Biochemist: The target is a DUF600 family protein from an unclassified Agarivorans, possibly just one domain of it, and the binder is an 87-residue minibinder.

Target: MDQNSVELLQKIFEIIDSDLSSKGFDYLRFEYSCLRWDGLGMKECSLTFHDDEGLHEDCSIEDHKIHFLFDDLHREMKDRGEDWKSCFIIFEQGKVKTRFGYEENPPPW

Starting binder: FLVLRSIRKLLKELDGEEIEEFFRMFPEALEKTVENVLKQIRKGIRSEERVRSAFSHYFVKEMLKIRRKLREIVEAKRSGLGGKRSR

Predicted complex (target, then binder):
């Protein structure tokens, strides 16, 4: 993965971390998903995380600019032949992993 | 949006009064979504791509709130239908 894409992912992580911290959560694990339907101009992003109180599903990030960072990330990677349709950012045990899916997502209707 | 597909499935488990609750919430969610997108446009978002991304962001945020409420209603119905509450 090139340096520009790494920097974008770091910025995305920082937004997620800042959002959860500002809400008072001391998370142990999170998973953030970004699904794209480029033919429809649609994205669907969501957050799931765990803390000492348990599992928190269907969460969202307040800062809409996270969507712009995913658009930039997609453009950077697509220019290199990586036209992903889904991206998953997983924080677990102090480590961040990123996974990309290239299969079309289920219809959004 | 996959969240809409999920909402559609939950609506099948609701009675008429509960479905009316959804029809009250959904127009308010759309209005809030549009209001937030217009606010971002006034703050300087100009490209079609960014406007669409802002819409996706705010719309999904509102739909997740509705889905949580619908899940709560469905869960309460399943517990109440069991008749197992002590009292």
């Amino acid at each position: 993965m090139d340096q520009n894409s790494v920097e974008l992912l770091q910025k995305i992580f920082e937004i997620i971390d800042s959002d959860l911290s500002s809400k008072g959560f001391d998370y142990l694990r999170f998973e953030y998903s970004c699904l794209r339907w480029d033919g429809l101009g649609m994205k669907e992003c969501s957050l799931t995380f765990h803390d000492d109180e348990g599992l928190h599903e269907d969460c969202s990030i307040e800062d809409h600019k996270i969507h712009f960072l995913f658009d930039d990330l997609h453009r950077e990677m697509k220019d290199r032949g990586e036209d992903w349709k889904s991206c998953f950012i997983i924080f677990e045990q102090g480590k961040v992993k990123t996974r990309f899916g290239y299969e079309e997502n289920p219809p959004p209707w | 949006f996959l969240v809409l597909r999920s909402i559609r499935k939950l609506l099948k488990e609701l009675d008429g009064e509960e479905i009316e609750e959804f029809f009250r919430m959904f127009p308010e969610a759309l209005e809030k979504t549009v209001e937030n997108v217009l606010k971002q446009i006034r703050k300087g978002i100009r490209s079609e791509e960014r406007v669409r991304s802002a819409f996706s962001h705010y719309f999904v945020k509102e739909m997740l709130k509705i889905r949580r409420k619908l899940r709560e209603i469905v869960e309460a119905k399943r517990s109440g239908l069991g008749g197992k509450r002590s009292r």

Where is the site?

Structural biologist: It spans the target's strands around Glu44, a loop from Glu57 to Asp63, the helix carrying His64 and Phe68, and the proline-rich tail. The binder meets it mainly with its N-terminus and third helix. All structures here are computed, so every effect on binding is a prediction, not a measurement.

Biochemist: Each round modifies the running best, initially the starting binder. What does glutamate 49 to aspartate do?

Structural biologist: The modelled interface deteriorates sharply. Glu49, in the third helix, forms a salt bridge with target Arg75 while lying near target Asp71, a like charge. A shorter acid may not reach the arginine, but the variant has no reliable pose to check.

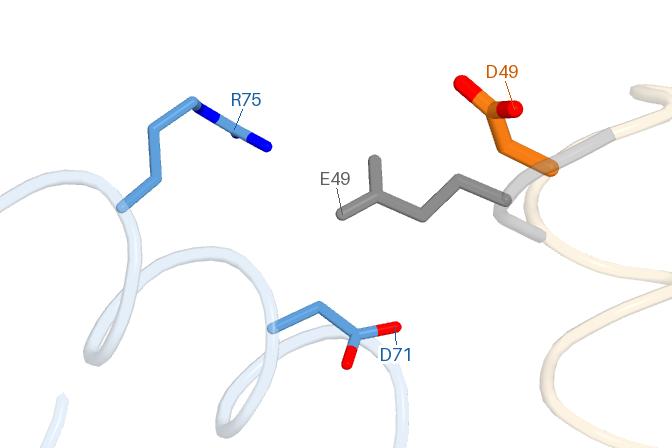
Glutamate 49 to aspartate beside target Asp71 and Arg75, with the old side chain gray, the new one orange and target residues blue. Here and below, any dashes link polar atoms that lie close in one sampled model; the discussion ignores those that don't recur across predictions.

Biochemist: And glycine 83 to proline?

Structural biologist: The modelled interface is essentially unchanged. Neither residue makes lasting contact with the target from this loop near the binder's end, and glycine stays.

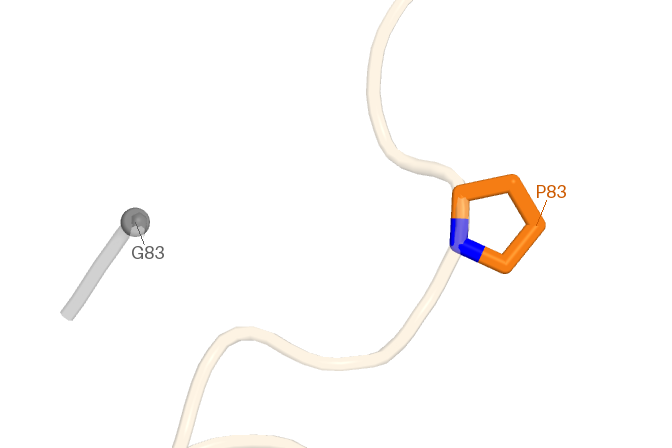
Glycine 83 to proline, with the old binder laid onto the new pose and no target residue nearby.

Biochemist: What about leucine 64 to valine?

Structural biologist: The modelled interface deteriorates badly. Leu64 rests against target Asp58 from the third helix. Valine is shorter and less comfortable in helices, either of which could matter, though its placement is too uncertain to say.

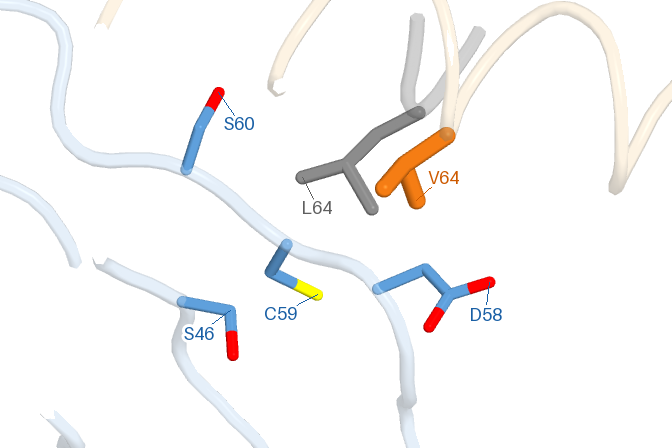
Leucine 64 to valine, laid onto the earlier pose, near target Ser46, Asp58, Cys59 and Ser60.

Biochemist: Suppose we pair arginine 50 to leucine with lysine 61 to glutamine.

Structural biologist: The modelled interface deteriorates greatly, leaving no dependable pose. In the running best, Arg50 lies against target Phe68, and Lys61 forms a salt bridge with target Glu62. Both substitutions remove positive charge facing an acidic target, but their effects can't be separated.

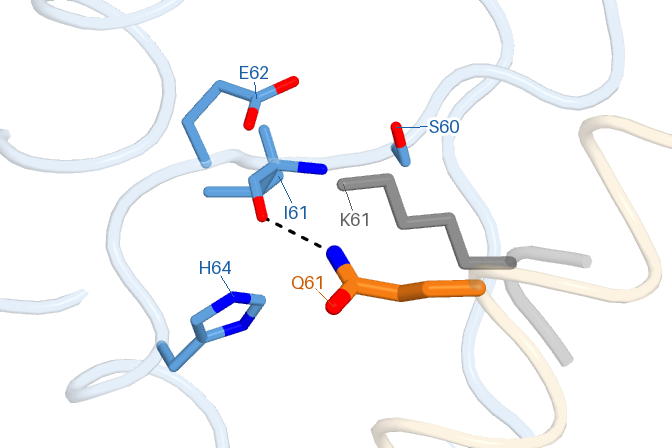
Lysine 61 to glutamine near target Ser60, Ile61, Glu62 and His64.

Biochemist: How about valine 3 to asparagine with arginine 50 to methionine?

Structural biologist: Again the modelled interface deteriorates steeply, and the binder's position is uncertain. Val3 normally leans on target Glu44 and hydrogen-bonds to it through the backbone. Replacing Arg50 is common to both pairs, which casts suspicion on it without isolating it.

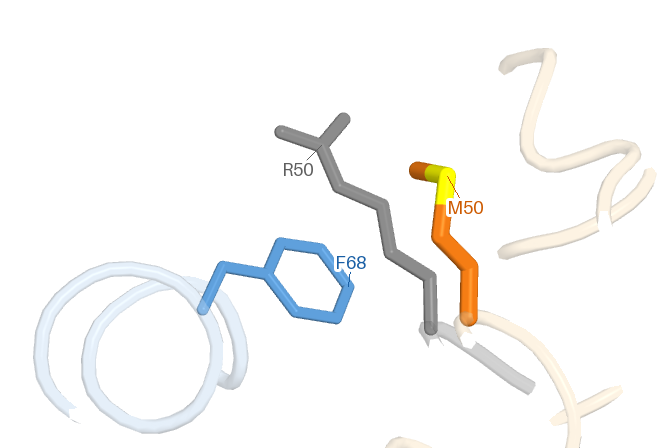
Arginine 50 to methionine, laid onto the earlier pose, beside target Phe68.

Biochemist: What comes of histidine 57 to phenylalanine with lysine 61 to asparagine?

Structural biologist: The modelled interface improves, and this becomes the running best. His57 hydrogen-bonded to the backbone of target Ile61 and Glu62; Phe57 instead nestles among the target's Ile61, Glu62, Asp63, His64, Ile66 and His67. Asn61 gives up the salt bridge, and binder Phe1 loses its contacts. A nonpolar ring filling that partly hydrophobic recess plausibly outweighs the losses, though the substitutions share the credit.

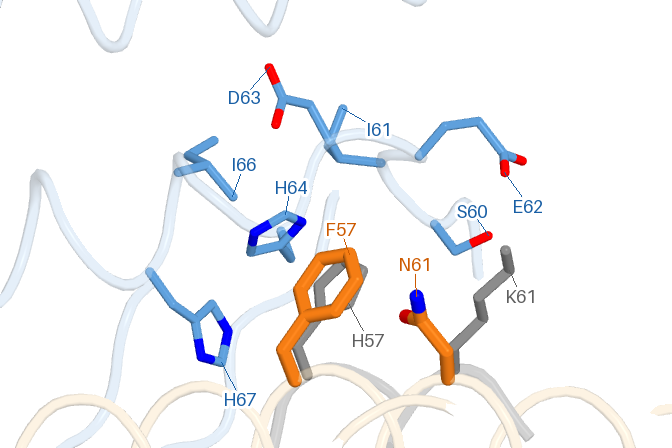
Histidine 57 to phenylalanine and lysine 61 to asparagine, with target residues Ser60 through His64, Ile66 and His67.

Biochemist: From there, leucine 2 to glutamate with phenylalanine 57 to methionine?

Structural biologist: The modelled interface deteriorates heavily, and the pose shifts. Leu2 lay against target Trp37, whereas Glu2 loses that contact and brings negative charge near target Glu44. Met57 touches only the target's His67 and Phe68. Charge repulsion and a poorly filled recess may both contribute.

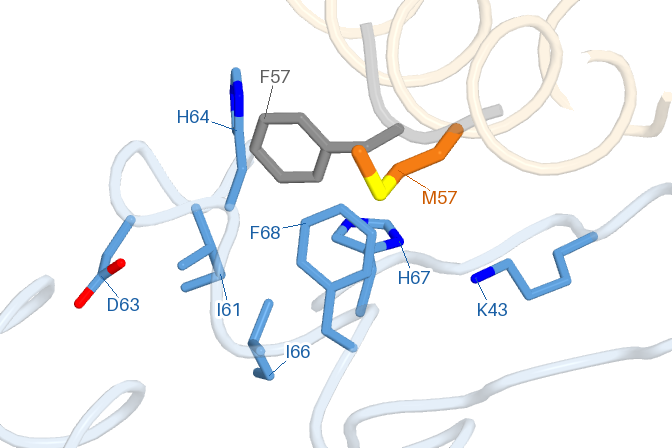
Phenylalanine 57 to methionine among target Lys43, Ile61, His64, Ile66, His67 and Phe68.

Biochemist: Does glycine 83 to proline behave differently in this background?

Structural biologist: No, the modelled interface holds steady. The position still has no regular partner on the target, and the running best keeps glycine.

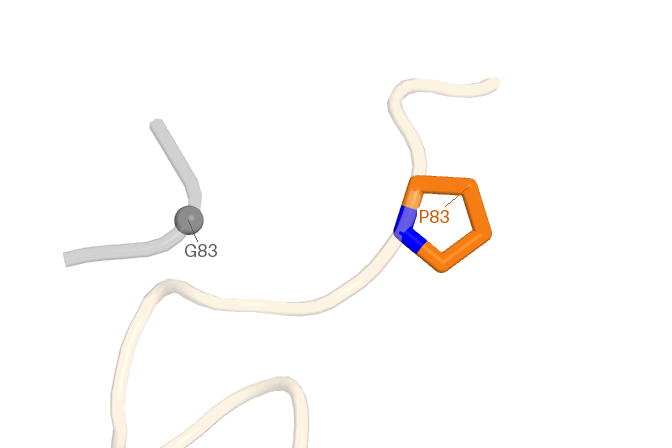
Glycine 83 to proline, old binder overlaid on the new pose, with no target residue in range.

Biochemist: And glutamate 20 to alanine?

Structural biologist: There is no real change in the modelled interface. Neither side chain engages the target from this spot in the second helix, so the charge seems dispensable, but the substitution isn't kept.

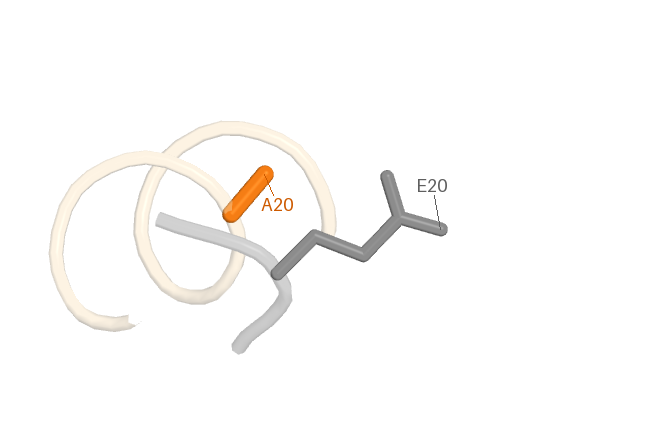
Glutamate 20 to alanine, with no target residue close enough to draw.

Biochemist: What happens with arginine 67 to lysine?

Structural biologist: The modelled interface improves, giving a new running best. Lys67 preserves the third helix's salt bridge to target Asp58 and also packs against that residue. The slimmer side chain probably fits more closely while supplying the same charge.

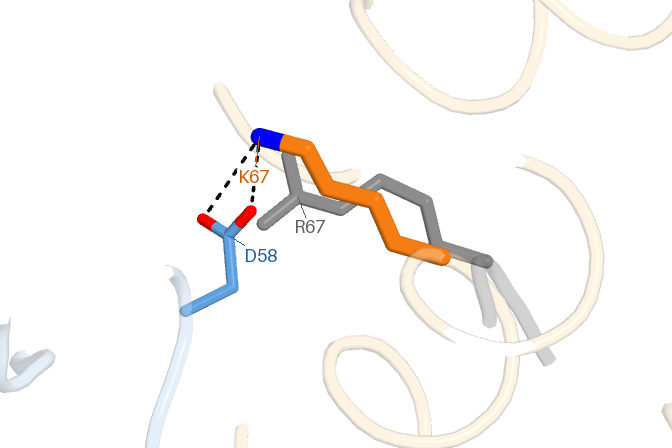
Arginine 67 to lysine beside target Asp58.

Biochemist: Then serine 53 to glycine with arginine 68 to lysine?

Structural biologist: The modelled interface deteriorates severely. Ser53 hydrogen-bonds to the target's Lys43, Asp71 and His67 and touches Phe68; glycine only grazes the surface and may also loosen the helix. Lys68 rests on target Asp58 but loses arginine's hydrogen bond to its backbone. Serine's network looks the larger loss, though that is an inference.

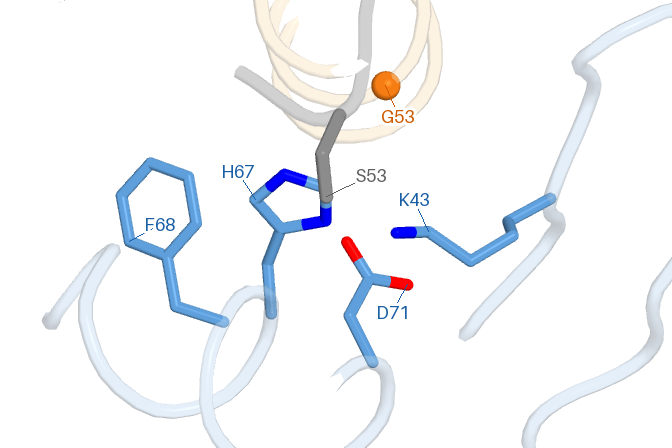
Serine 53 to glycine near target Lys43, His67, Phe68 and Asp71.

Biochemist: What about phenylalanine 57 to tyrosine with asparagine 61 to aspartate?

Structural biologist: Here the modelled interface deteriorates. Tyr57 hydrogen-bonds to the backbone of target Ile61 and reaches Cys45, but no longer packs on the target's Ile61, Glu62 or Asp63. Asp61 trades asparagine's bond to that backbone for one to target Ser60. The hydroxyl may unseat the ring, and an acid may be unwelcome beside an acidic loop.

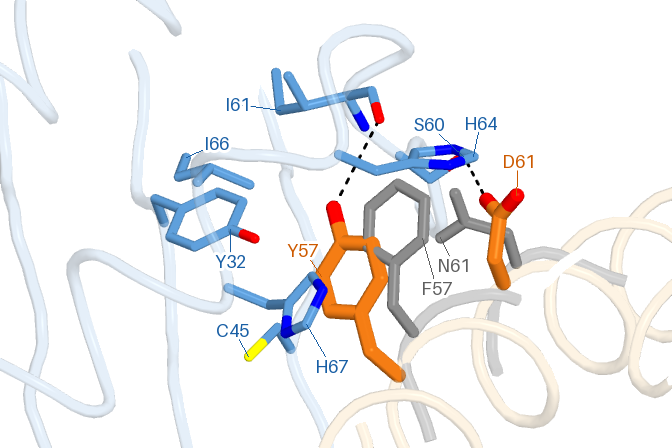
Phenylalanine 57 to tyrosine and asparagine 61 to aspartate, with target Cys45, Ser60, Ile61, His64, Ile66 and His67.

Biochemist: And arginine 5 to glycine with asparagine 61 to methionine?

Structural biologist: The modelled interface stays about level, so neither is adopted. Gly5 loses arginine's hold on the target's tail at Pro107 and Trp109. Met61 still touches target Ser60 but drops the backbone hydrogen bond. Those lost contacts seem expendable, unless opposing effects cancel.

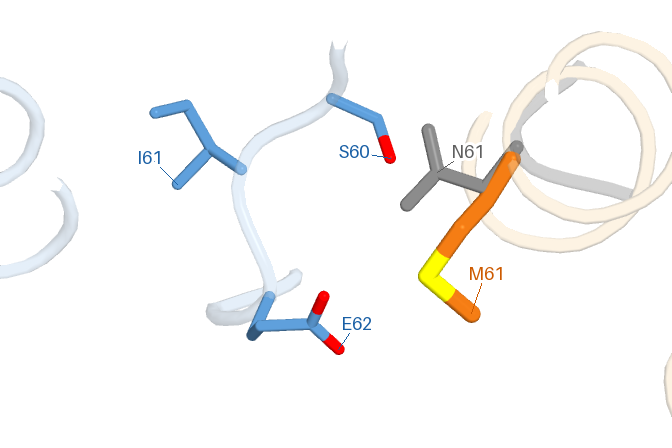
Asparagine 61 to methionine near target Ser60, Ile61 and Glu62.

Biochemist: How does leucine 2 to glutamate fare alongside arginine 52 to leucine?

Structural biologist: The modelled interface deteriorates. Glu2 keeps the backbone hydrogen bond to target Glu44, but neighboring Val3 stops packing there. Leu52 settles against target Gly41, which arginine only brushed. Both substitutions make the binder more negative, which may suit this target poorly.

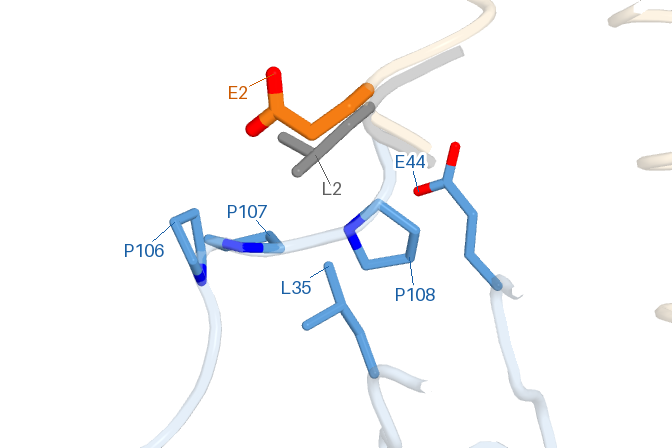
Leucine 2 to glutamate near target Leu35, Glu44 and Pro106 through Pro108.

Biochemist: What of lysine 32 to arginine with alanine 54 to leucine?

Structural biologist: The modelled interface improves, and the pair enters the running best. Ala54 hardly reached target Phe68, while Leu54 packs against both that ring and target His64, although binder Tyr58 loses some contact with the histidine. Position 32 stays clear of the target, so the added nonpolar packing is the likelier cause.

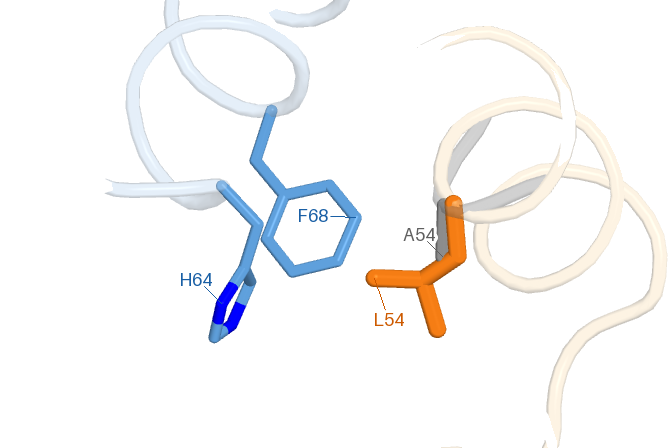
Alanine 54 to leucine beside target His64 and Phe68.

Biochemist: And phenylalanine 1 to histidine?

Structural biologist: It leaves the modelled interface much as it was, and phenylalanine stays. Phe1 lies on the target's Met42 and Glu44, with a backbone hydrogen bond to Pro108; His1 merely skims Glu44. These terminal contacts apparently matter little.

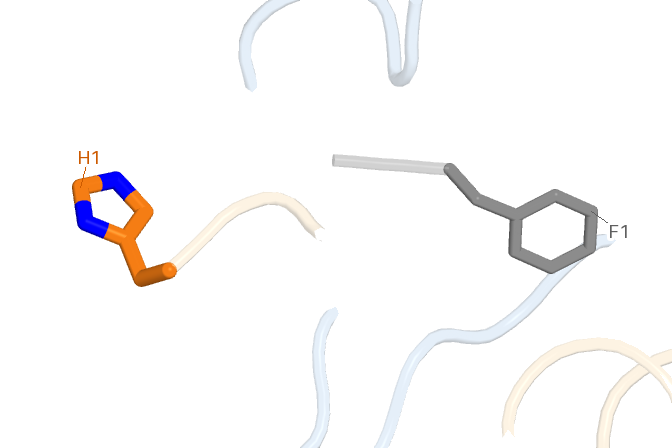
Phenylalanine 1 to histidine, old binder laid onto the new pose, with no target residue near enough to show.

Biochemist: What about leucine 2 to histidine with phenylalanine 57 to alanine?

Structural biologist: The modelled interface deteriorates dramatically. His2 still packs on the target's Trp37 and Pro108 but loses the backbone bond to Glu44. Ala57 reaches only target His67, and nearby Ser53, Ser56 and Asn61 on the binder all lose contacts. Emptying the recess probably does much of the damage.

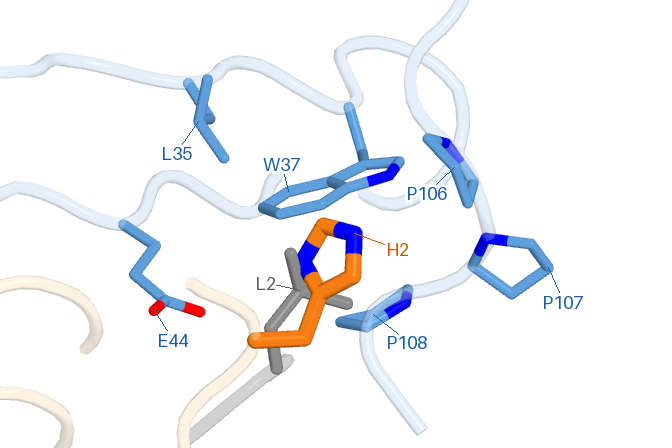
Leucine 2 to histidine near target Leu35, Trp37, Glu44 and Pro106 through Pro108.

Biochemist: And phenylalanine 1 to methionine with phenylalanine 57 to tryptophan?

Structural biologist: With these, the modelled interface deteriorates. Met1 scarcely meets the target, much like the tolerated histidine. Trp57 loses the target's Ile61 and Ile66, and binder Asn61 loses its hold on the loop. I infer that the larger ring can't seat as deeply.

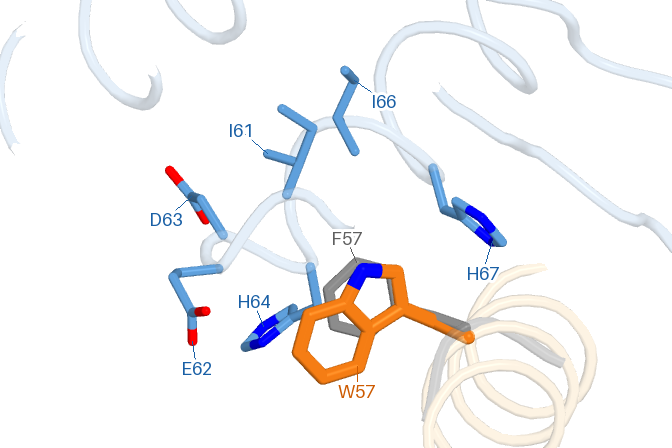
Phenylalanine 57 to tryptophan among target Ile61 through His64, Ile66 and His67.

Biochemist: What follows from leucine 54 to tyrosine with lysine 67 to asparagine?

Structural biologist: The modelled interface deteriorates substantially. Tyr54 keeps leucine's partners and adds a hydrogen bond to target His64, but binder Gln40 and Ile45 lose their packing on that same patch, suggesting crowding. Asn67 replaces the salt bridge to target Asp58 with a neutral hydrogen bond. Either could be costly.

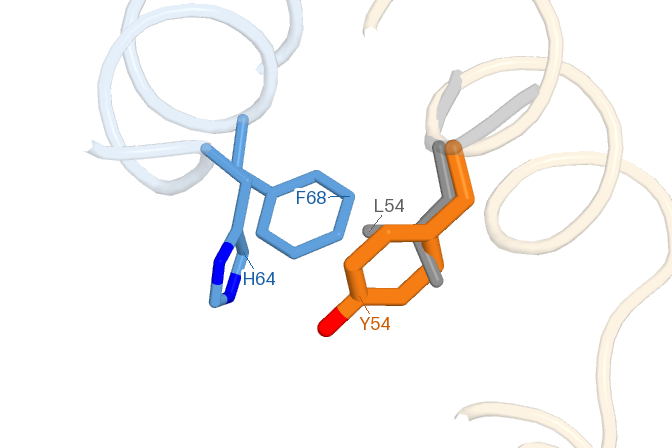
Leucine 54 to tyrosine beside target His64 and Phe68.

Biochemist: So which design is best overall?

Structural biologist: The one combining Arg32, Leu54, Phe57, Asn61 and Lys67. Its modelled interface is confidently placed and improves greatly on the start.

Final binder: FLVLRSIRKLLKELDGEEIEEFFRMFPEALERTVENVLKQIRKGIRSEERVRSLFSFYFVNEMLKIKRKLREIVEAKRSGLGGKRSR

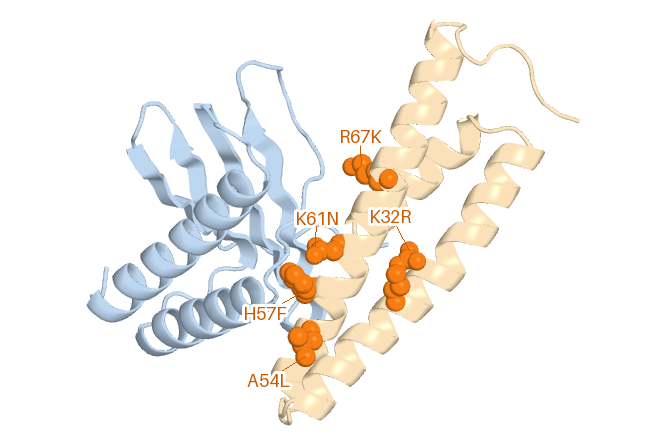
The final complex, target pale blue and binder pale orange, with side chains that differ from the start as orange spheres.

Biochemist: What does this target want from a binder?

Structural biologist: The predictions favor a helix with a nonpolar center and polar anchors on either side. Phenylalanine at binder position 57 fills the recess by target Ile61 and Ile66, and leucine at 54 covers target His64 and Phe68. At one end, they favor Leu64 and a positive residue at 67, preferably lysine, against target Asp58, supported by Arg68 and Arg71. At the other, they favor Glu49 reaching target Arg75, the small hydrogen-bonding Ser53, and probably Arg50, which finally pairs with target Asp72. Binder Leu2 and Val3 hold the strand at target Glu44, while positions 1, 20 and 83 look permissive.

The predictions argue against shortening Glu49 or Leu64. With less certainty, since these substitutions came in pairs, they also disfavor smaller, bulkier or more polar replacements for Phe57, glycine at 53, tyrosine at 54, and acids at 2 or 61, where the target is already negative.